# Mutating a nanobody against a LysR family regulator

The surface this nanobody covers is mostly helical, with nonpolar side chains lying among charged ones and loop residues alongside. It belongs to a LysR family transcriptional regulator from Enterobacterales. All structures and binding effects here are computed, not measured.

Target sequence: MISGFKKIDAFVAVVESGSFEGASIRLNVTASAVSLRVRSLEIELGFKLITRKRPCELTAAGASIYRHALQLQEIKTNMQKALAPFLVTPDKGA

Starting nanobody: DVQLQESGGGLVQAGGSLRLSCAASGSSLFEMVVGWWRQAPGKEREFVARIWNSASESLADSVKGRFTISIDSAENTLALQMNRLKPEDTAVYYCFAVGSGTYWGQGTQVTVSS

Modelled complex:
Amino acid sequence: MISGFKKIDAFVAVVESGSFEGASIRLNVTASAVSLRVRSLEIELGFKLITRKRPCELTAAGASIYRHALQLQEIKTNMQKALAPFLVTPDKGA
Amino acid sequence: DVQLQESGGGLVQAGGSLRLSCAASGSSLFEMVVGWWRQAPGKEREFVARIWNSASESLADSVKGRFTISIDSAENTLALQMNRLKPEDTAVYYCFAVGSGTYWGQGTQVTVSS
């Protein structure tokens, strides 16, 4: 499993649920964990990405990276799919 | 600046279908993350669906299997096909687009009678 994507997942989940609580349910973690992951991403990037409003809204910086966050999630999924056959015997049929 | 205008809302009986459209000017929808949120009376806005790059989509669990989201790049329009509508789908539906900023339409009313 590729680690280090938890912060991106938390960011997308908040954007697409409108709240840290909604994101926590989607990710099956605590709302505090979601908040810490988003804040850690913001510190790493040097910009606020999400307002703390109802619903949570993208900042200008958040909007500019949202598409890129979605690309990272797809790349992670595609890498996992590409590696799935190697978790079983190669060339084994059904 | 991107401007978004929804259309296609209206009154429909439960079990019926409705197609919402969102026309954009000022930028190509294909280059943005675009989708729909809705707001029922007395409730907070609720995510419905988004699509990116005409292929990457996310839909709320409550609408999966019933709603389809698509972009028509030639017309620069976003569509939401809503099938098997339920009274709980009654809401104002807002088109949104995220590129360099976040843009919203004015909303279109969808009312589903039982």
């Amino acid at each position: 499993m590729i680690s280090g994507f938890k912060k991106i997942d938390a960011f997308v989940a908040v954007v697409e649920s409108g709240s840290f609580e909604g994101a926590s349910i989607r990710l099956n973690v605590t709302a505090s964990a979601v908040s810490l992951r988003v804040r850690s991403l913001e510190i790493e990037l040097g910009f606020k990405l999400i307002t703390r409003k109802r619903p949570c809204e993208l900042t200008a910086a958040g909007a500019s990276i949202y598409r890129h966050a979605l690309q990272l999630q797809e790349i992670k999924t595609n890498m996992q799919k590409a590696l799935a056959p190697f978790l079983v015997t190669p060339d084994k049929g059904a | 600046d991107v401007q978004l205008q929804e259309s296609g809302g209206g009154l429909v009986q439960a079990g019926g279908s409705l197609r919402l459209s969102c026309a954009a000017s000022g930028s190509s929808l294909f280059e943005m993350v675009v989708g729909w949120w809705r707001q029922a009376p007395g409730k907070e806005r609720e995510f419905v669906a988004r699509i990116w790059n005409s292929a990457s989509e996310s839909l709320a669990d409550s609408v999966k299997g019933r709603f389809t989201i698509s972009i028509d790049s030639a017309e620069n329009t976003l569509a939401l096909q809503m099938n098997r509508l339920k009274p709980e789908d009654t809401a104002v539906y807002y088109c949104f687009a995220v590129g360099s900023g976040t843009y919203w339409g004015q909303g279109t009313q969808v009312t589903v009678s039982s």

Numbering is sequential along each chain, not by an antibody scheme. Mutated residues are always the binder's, and those they touch are the target's. Each variant is built on and compared with the baseline, the best design so far.

## Glycine in place of Ser100

Problem: Ser100, in the binder's CDR3 loop, grazes the target's Ala60 and Ala63. Does glycine here represent an improvement in binding?

Solution: No; predicted binding is neither better nor worse. Glycine grazes only Ala60, suggesting that the serine side chain contributes little. The baseline stands.

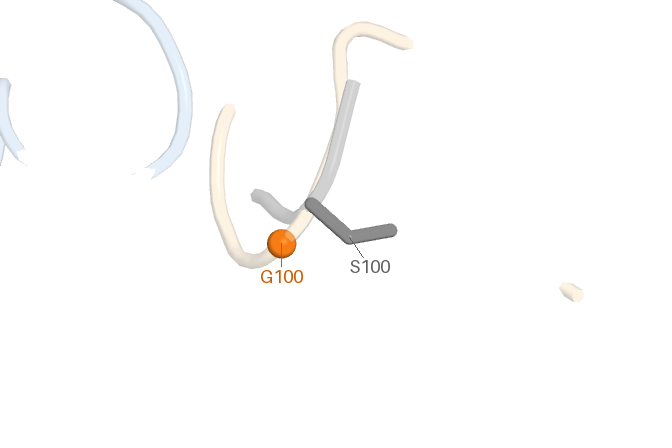
Glycine in place of Ser100, with no target residue near enough to draw; close-ups show old side chains gray, new ones orange and target residues blue. These views use one predicted model apiece and draw its polar contacts as dashes; the text goes by what most predictions agree on, which may be fewer bonds.

## Aspartate in place of Ser100

Problem: Can you tell whether aspartate, replacing that same lightly engaged serine, damages the interface?

Solution: No, predicted binding likely holds. Aspartate brushes Ser64 instead, and its charge finds no partner. Ser100 stays.

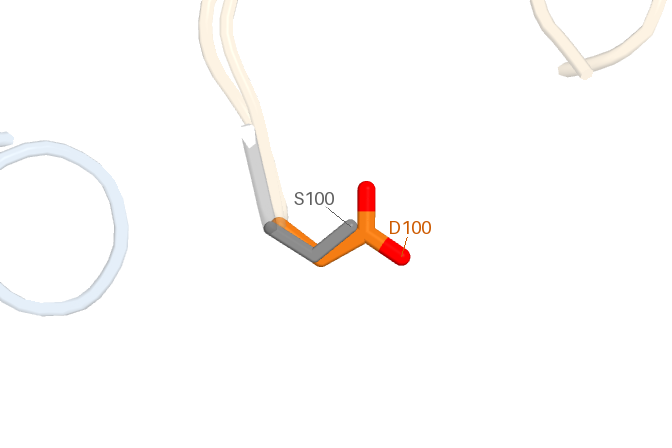
Aspartate in place of Ser100, with no target residue near enough to draw.

## Arginine in place of Ser56

Problem: Ser56, in CDR2, just reaches the target's Glu74. Is binding impaired by arginine here?

Solution: Yes, it is predicted to be impaired, and no reliable pose emerges. Despite its complementary charge, arginine may be too bulky for this spot. Ser56 stays.

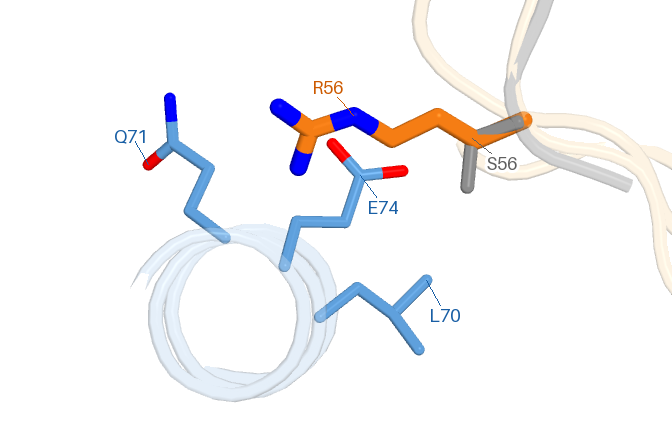
Arginine in place of Ser56, overlaid on the baseline pose near Leu70, Gln71 and Glu74.

## Proline in place of Thr102

Problem: Thr102, in CDR3, lightly touches Leu58 and Ala63. Does proline reduce how well the binder holds on?

Solution: Yes, the predicted hold is reduced, and the binder's placement is uncertain. Proline restricts the backbone and lacks an amide hydrogen, which may distort CDR3. Thr102 stays.

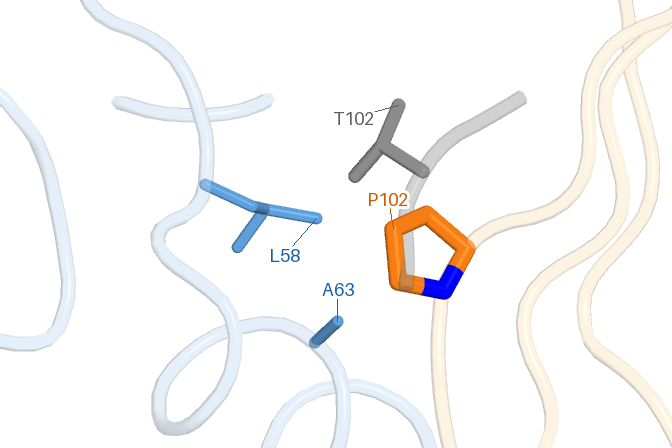
Proline in place of Thr102, near Leu58 and Ala63.

## Alanine in place of Gly101

Problem: Gly101, in CDR3, skims Ala63. Does the alanine variant improve binding?

Solution: Yes, an improvement is predicted, and Ala101 joins the baseline. It still only skims Ala63, so contacts do not explain the gain. A less flexible loop is one possibility.

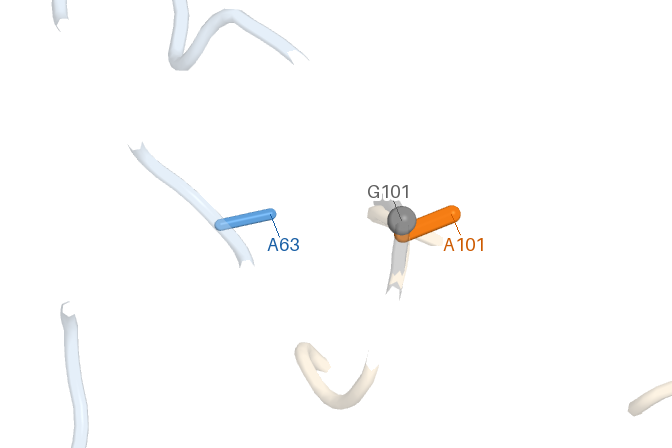
Alanine in place of Gly101, beside Ala63.

## Glutamine in place of Arg50, isoleucine in place of Trp52

Problem: In CDR2, Arg50 lies against Glu16 and Leu70 and forms a salt bridge with Glu16, while Trp52 covers Arg67, Leu70 and Gln71. Do these mutations damage the interface?

Solution: Yes, predicted binding suffers greatly, and no dependable pose remains. Neutral glutamine cannot form the salt bridge and isoleucine reshapes the packing, but their effects cannot be separated. Neither is kept.

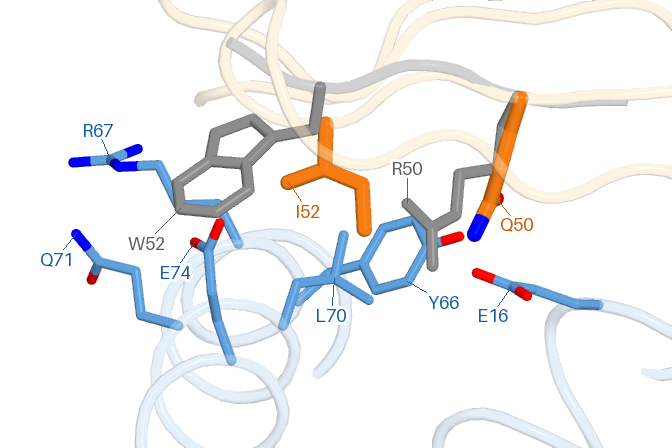
Glutamine in place of Arg50 and isoleucine in place of Trp52, overlaid on the baseline pose near Glu16, Arg67 and Leu70.

## Asparagine in place of Ser56, leucine in place of Gly99

Problem: Ser56 grazes Glu74, and Gly99 in CDR3 grazes Ala63 and Ser64. Is binding impaired by this pair?

Solution: Not at all; predicted binding is enhanced, and both enter the baseline. Asn56 rests against Glu74 and hydrogen-bonds to it, as suits an amide beside a carboxylate. Leu99 adds a light touch on Arg67. Either or both could account for the gain.

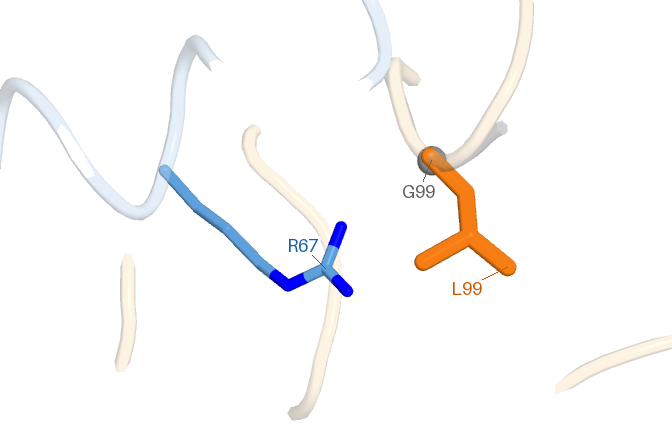
Leucine in place of Gly99, beside Arg67.

## Alanine in place of Trp52, isoleucine in place of Thr102

Problem: Trp52 covers Arg67, Leu70 and Gln71, while Thr102 brushes Leu58 and Ala63. Do these mutations weaken the binder's hold?

Solution: Yes, the predicted hold is greatly reduced. Ile102 settles against Leu58, but Ala52 scarcely reaches Leu70 and loses the other partners. That lost packing is the likelier cause, though it is not isolated. Both are dropped.

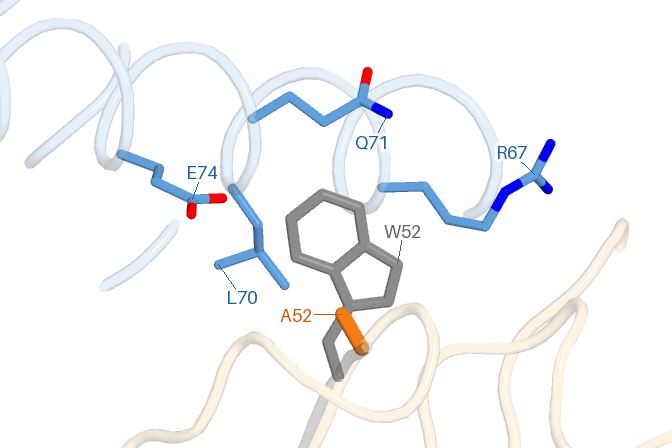
Alanine in place of Trp52, near Arg67, Leu70, Gln71 and Glu74.

## Aspartate in place of Glu31, tyrosine in place of Arg50

Problem: Glu31, in CDR1, initially makes a backbone hydrogen bond to Arg67 but now only grazes it. Arg50 pairs with Glu16 and touches Leu70. Does this variant improve binding?

Solution: No, a large regression is predicted, without a trustworthy pose. Aspartate keeps its predecessor's charge whereas tyrosine does not, so suspicion falls on position 50. Neither is kept.

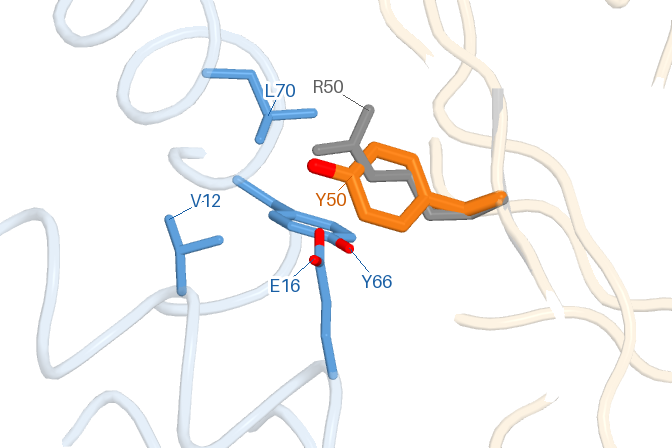
Tyrosine in place of Arg50, overlaid on the baseline pose near Glu16, Tyr66 and Leu70.

## Serine in place of Ala101, valine in place of Thr102

Problem: Ala101 skims Ala63, and Thr102 skims Leu58 and Ala63. Would you expect these mutations to damage the interface?

Solution: No, predicted binding likely holds. Ser101 keeps the faint contact, and nonpolar Val102 nestles against Leu58, with no net benefit. Both are close in size to what they replace, which may explain the tolerance. The baseline stands.

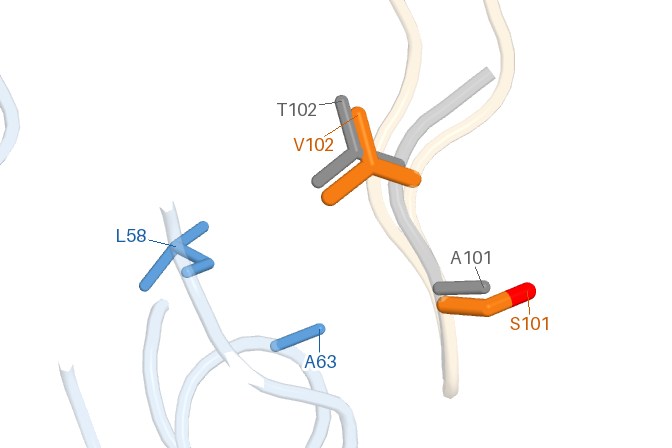
Serine in place of Ala101 and valine in place of Thr102, near Leu58 and Ala63.

## Histidine in place of Asn56, leucine in place of Ala101

Problem: Asn56 lies against Glu74 and hydrogen-bonds to it, while Ala101 grazes Ala63. Is binding impaired by these larger side chains?

Solution: Yes, the prediction is for impaired binding. His56 keeps both interactions and Leu101 still grazes Ala63, so the contacts offer no explanation. Both are dropped.

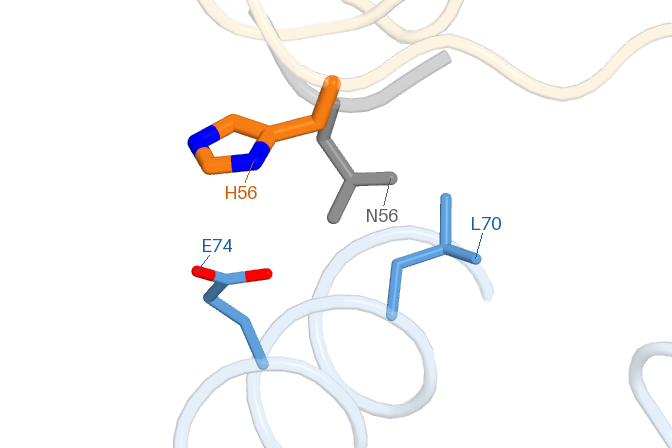
Histidine in place of Asn56, near Leu70 and Glu74.

## Histidine in place of Asn56

Problem: Does histidine alone, replacing the asparagine bonded to Glu74, loosen the binder's hold?

Solution: Yes, the predicted hold is reduced. His56 lies against Glu74 without the hydrogen bond, while the binder's Glu31 regains its backbone bond to Arg67. Since the previous variant keeps the Glu74 bond and also suffers, the ring may simply fit less well. Asn56 stays.

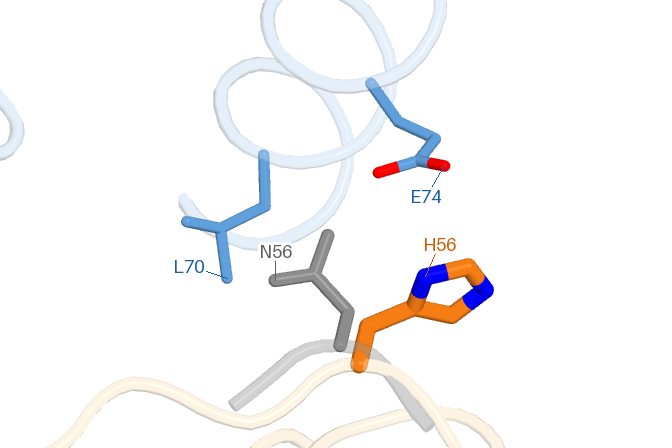
Histidine alone in place of Asn56, near Leu70 and Glu74.

## Phenylalanine in place of Val33

Problem: Val33, in CDR1, sits against Tyr66, Arg67 and Leu70. Does phenylalanine represent an improvement in binding?

Solution: No, the predicted regression is large, with no credible pose. Valine probably fills the available space, so an aromatic ring would crowd the helix. Val33 stays.

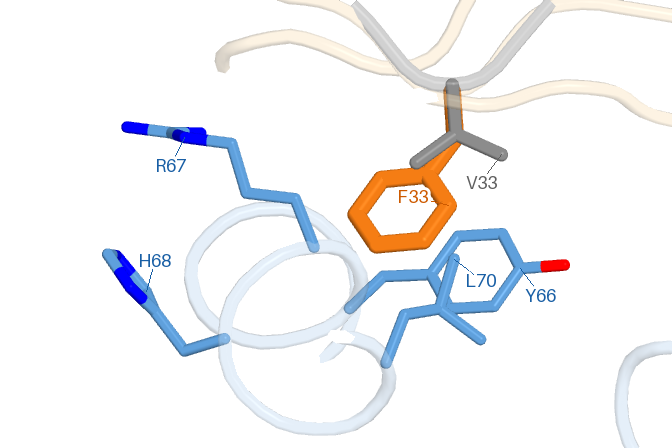
Phenylalanine in place of Val33, overlaid on the baseline pose near Tyr66, Arg67 and Leu70.

## Tyrosine in place of Arg50

Problem: Arg50 makes the salt bridge to Glu16 and rests on Leu70. Does tyrosine by itself damage the interface?

Solution: Yes, predicted binding suffers severely, and the pose is unresolved. This mutation thus suffices for a large loss without aspartate at 31. Glutamine and tyrosine both lack positive charge, suggesting that pairing with Glu16 matters. Arg50 stays.

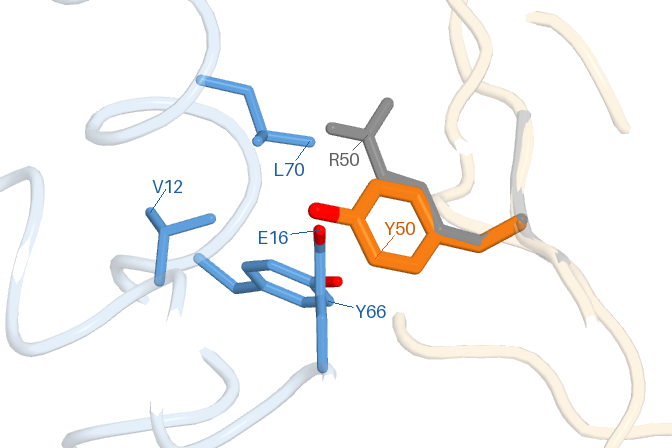
Tyrosine alone in place of Arg50, overlaid on the baseline pose near Glu16, Tyr66 and Leu70.

## Arginine in place of Ser58, leucine in place of Val98

Problem: The binder's Ser58, in CDR2, hydrogen-bonds to Glu16 and Arg26. Val98, in CDR3, fits against the target's Leu58, Ala63 and Tyr66. Is binding impaired by these mutations?

Solution: Yes, heavily in the prediction, and no reliable pose is found. Arginine may repel Arg26, and leucine may overfill valine's niche; either could be responsible. Neither is kept.

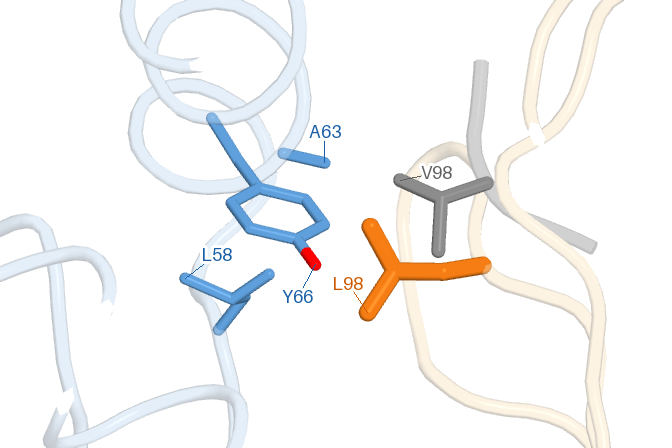
Leucine in place of Val98, near Leu58, Ala63 and Tyr66.

## Serine in place of Glu31, isoleucine in place of Val98

Problem: Glu31 brushes Arg67, and Val98 meets Leu58, Ala63 and Tyr66. Does this pair reduce the binder's hold?

Solution: Yes, the modelled hold is reduced. Both new residues keep the old partners, and the binder's Leu99 even closes onto Arg67, so contacts leave the loss unexplained. Crowding at 98 or lost charge near Arg67 might contribute. Both are dropped.

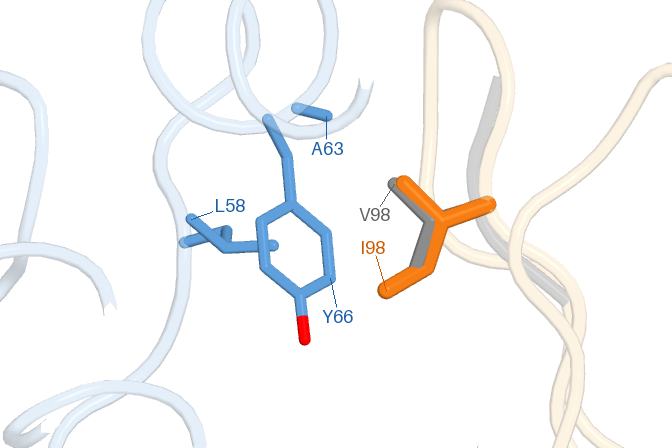
Isoleucine in place of Val98, near Leu58, Ala63 and Tyr66.

## Leucine in place of Trp52, asparagine in place of Ser100

Problem: Trp52 covers Arg67, Leu70 and Gln71, while Ser100 now grazes Ala60, Ala63 and Ser64. Does this variant improve binding?

Solution: Yes, an improvement is predicted, and both join the baseline. Leu52 gives up Gln71 but stays against Arg67 and Leu70, and Asn100 keeps serine's faint contacts. Leucine may fit more comfortably than tryptophan while providing nonpolar cover that alanine cannot.

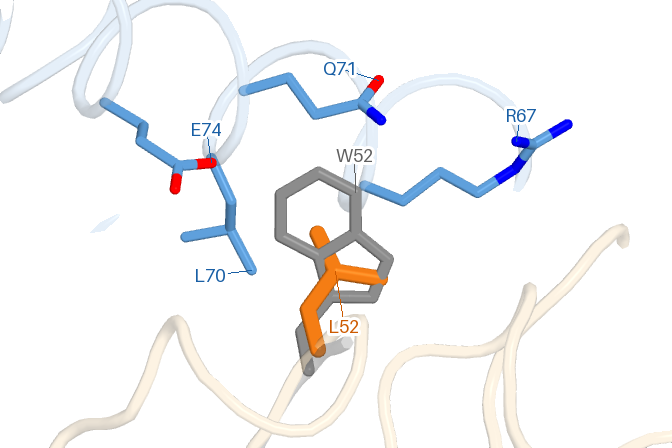
Leucine in place of Trp52, near Arg67, Leu70, Gln71 and Glu74.

## Serine in place of Asn100

Problem: Asn100 lightly touches Ala60, Ala63 and Ser64. Does restoring serine damage the interface?

Solution: No, predicted binding likely holds, with the same light contacts. The preceding gain therefore appears to come from Leu52. The baseline keeps Asn100.

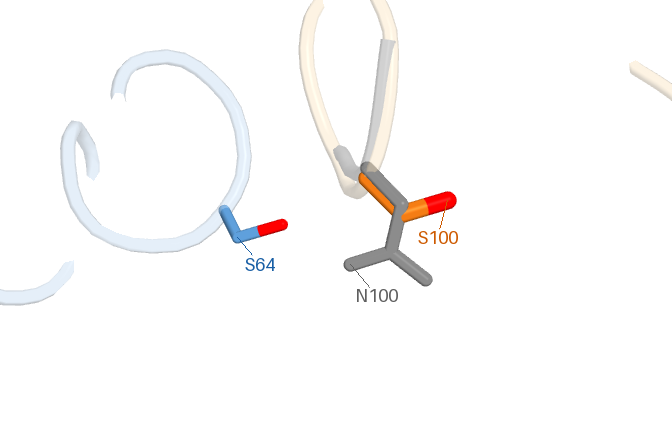
Serine in place of Asn100, beside Ser64.

## The resulting design

The best design carries leucine in place of Trp52, asparagine in place of Ser56, leucine in place of Gly99, asparagine in place of Ser100 and alanine in place of Gly101. Its predicted binding is far better than the starting nanobody's, although confidence in the modelled interface is moderate.

Final sequence: DVQLQESGGGLVQAGGSLRLSCAASGSSLFEMVVGWWRQAPGKEREFVARILNSANESLADSVKGRFTISIDSAENTLALQMNRLKPEDTAVYYCFAVLNATYWGQGTQVTVSS

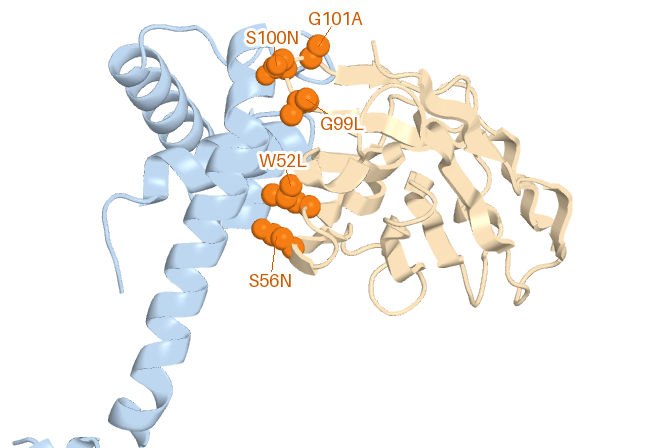
The final complex, with the target pale blue, the binder pale orange and mutated side chains as orange spheres.

## What this target wants from a binder

The predictions favor compact nonpolar side chains along the target's helix. The binder's Val33 meets Tyr66, Arg67 and Leu70, and Val98 meets Leu58, Ala63 and Tyr66. Leu52 covers Arg67 and Leu70, and Leu99 rests on Arg67.

They also favor the binder's Arg50 paired with the target's Glu16, supported by a hydrogen bond from Ser58. At 56 they prefer asparagine, which in the final model bonds to the backbone of the target's Leu70 instead of Glu74. In the binder's framework, Phe47 lies against Glu16 and Glu44 forms a salt bridge with Arg54, though neither is tested by mutation.

Binder position 100 is permissive, and alanine is favored over glycine at 101. The predictions argue against removing Arg50, phenylalanine at 33, arginine or histidine at 56, and proline at 102. Alanine at 52, arginine at 58 and larger residues at 98 also look unfavorable, but only on the evidence of paired mutations.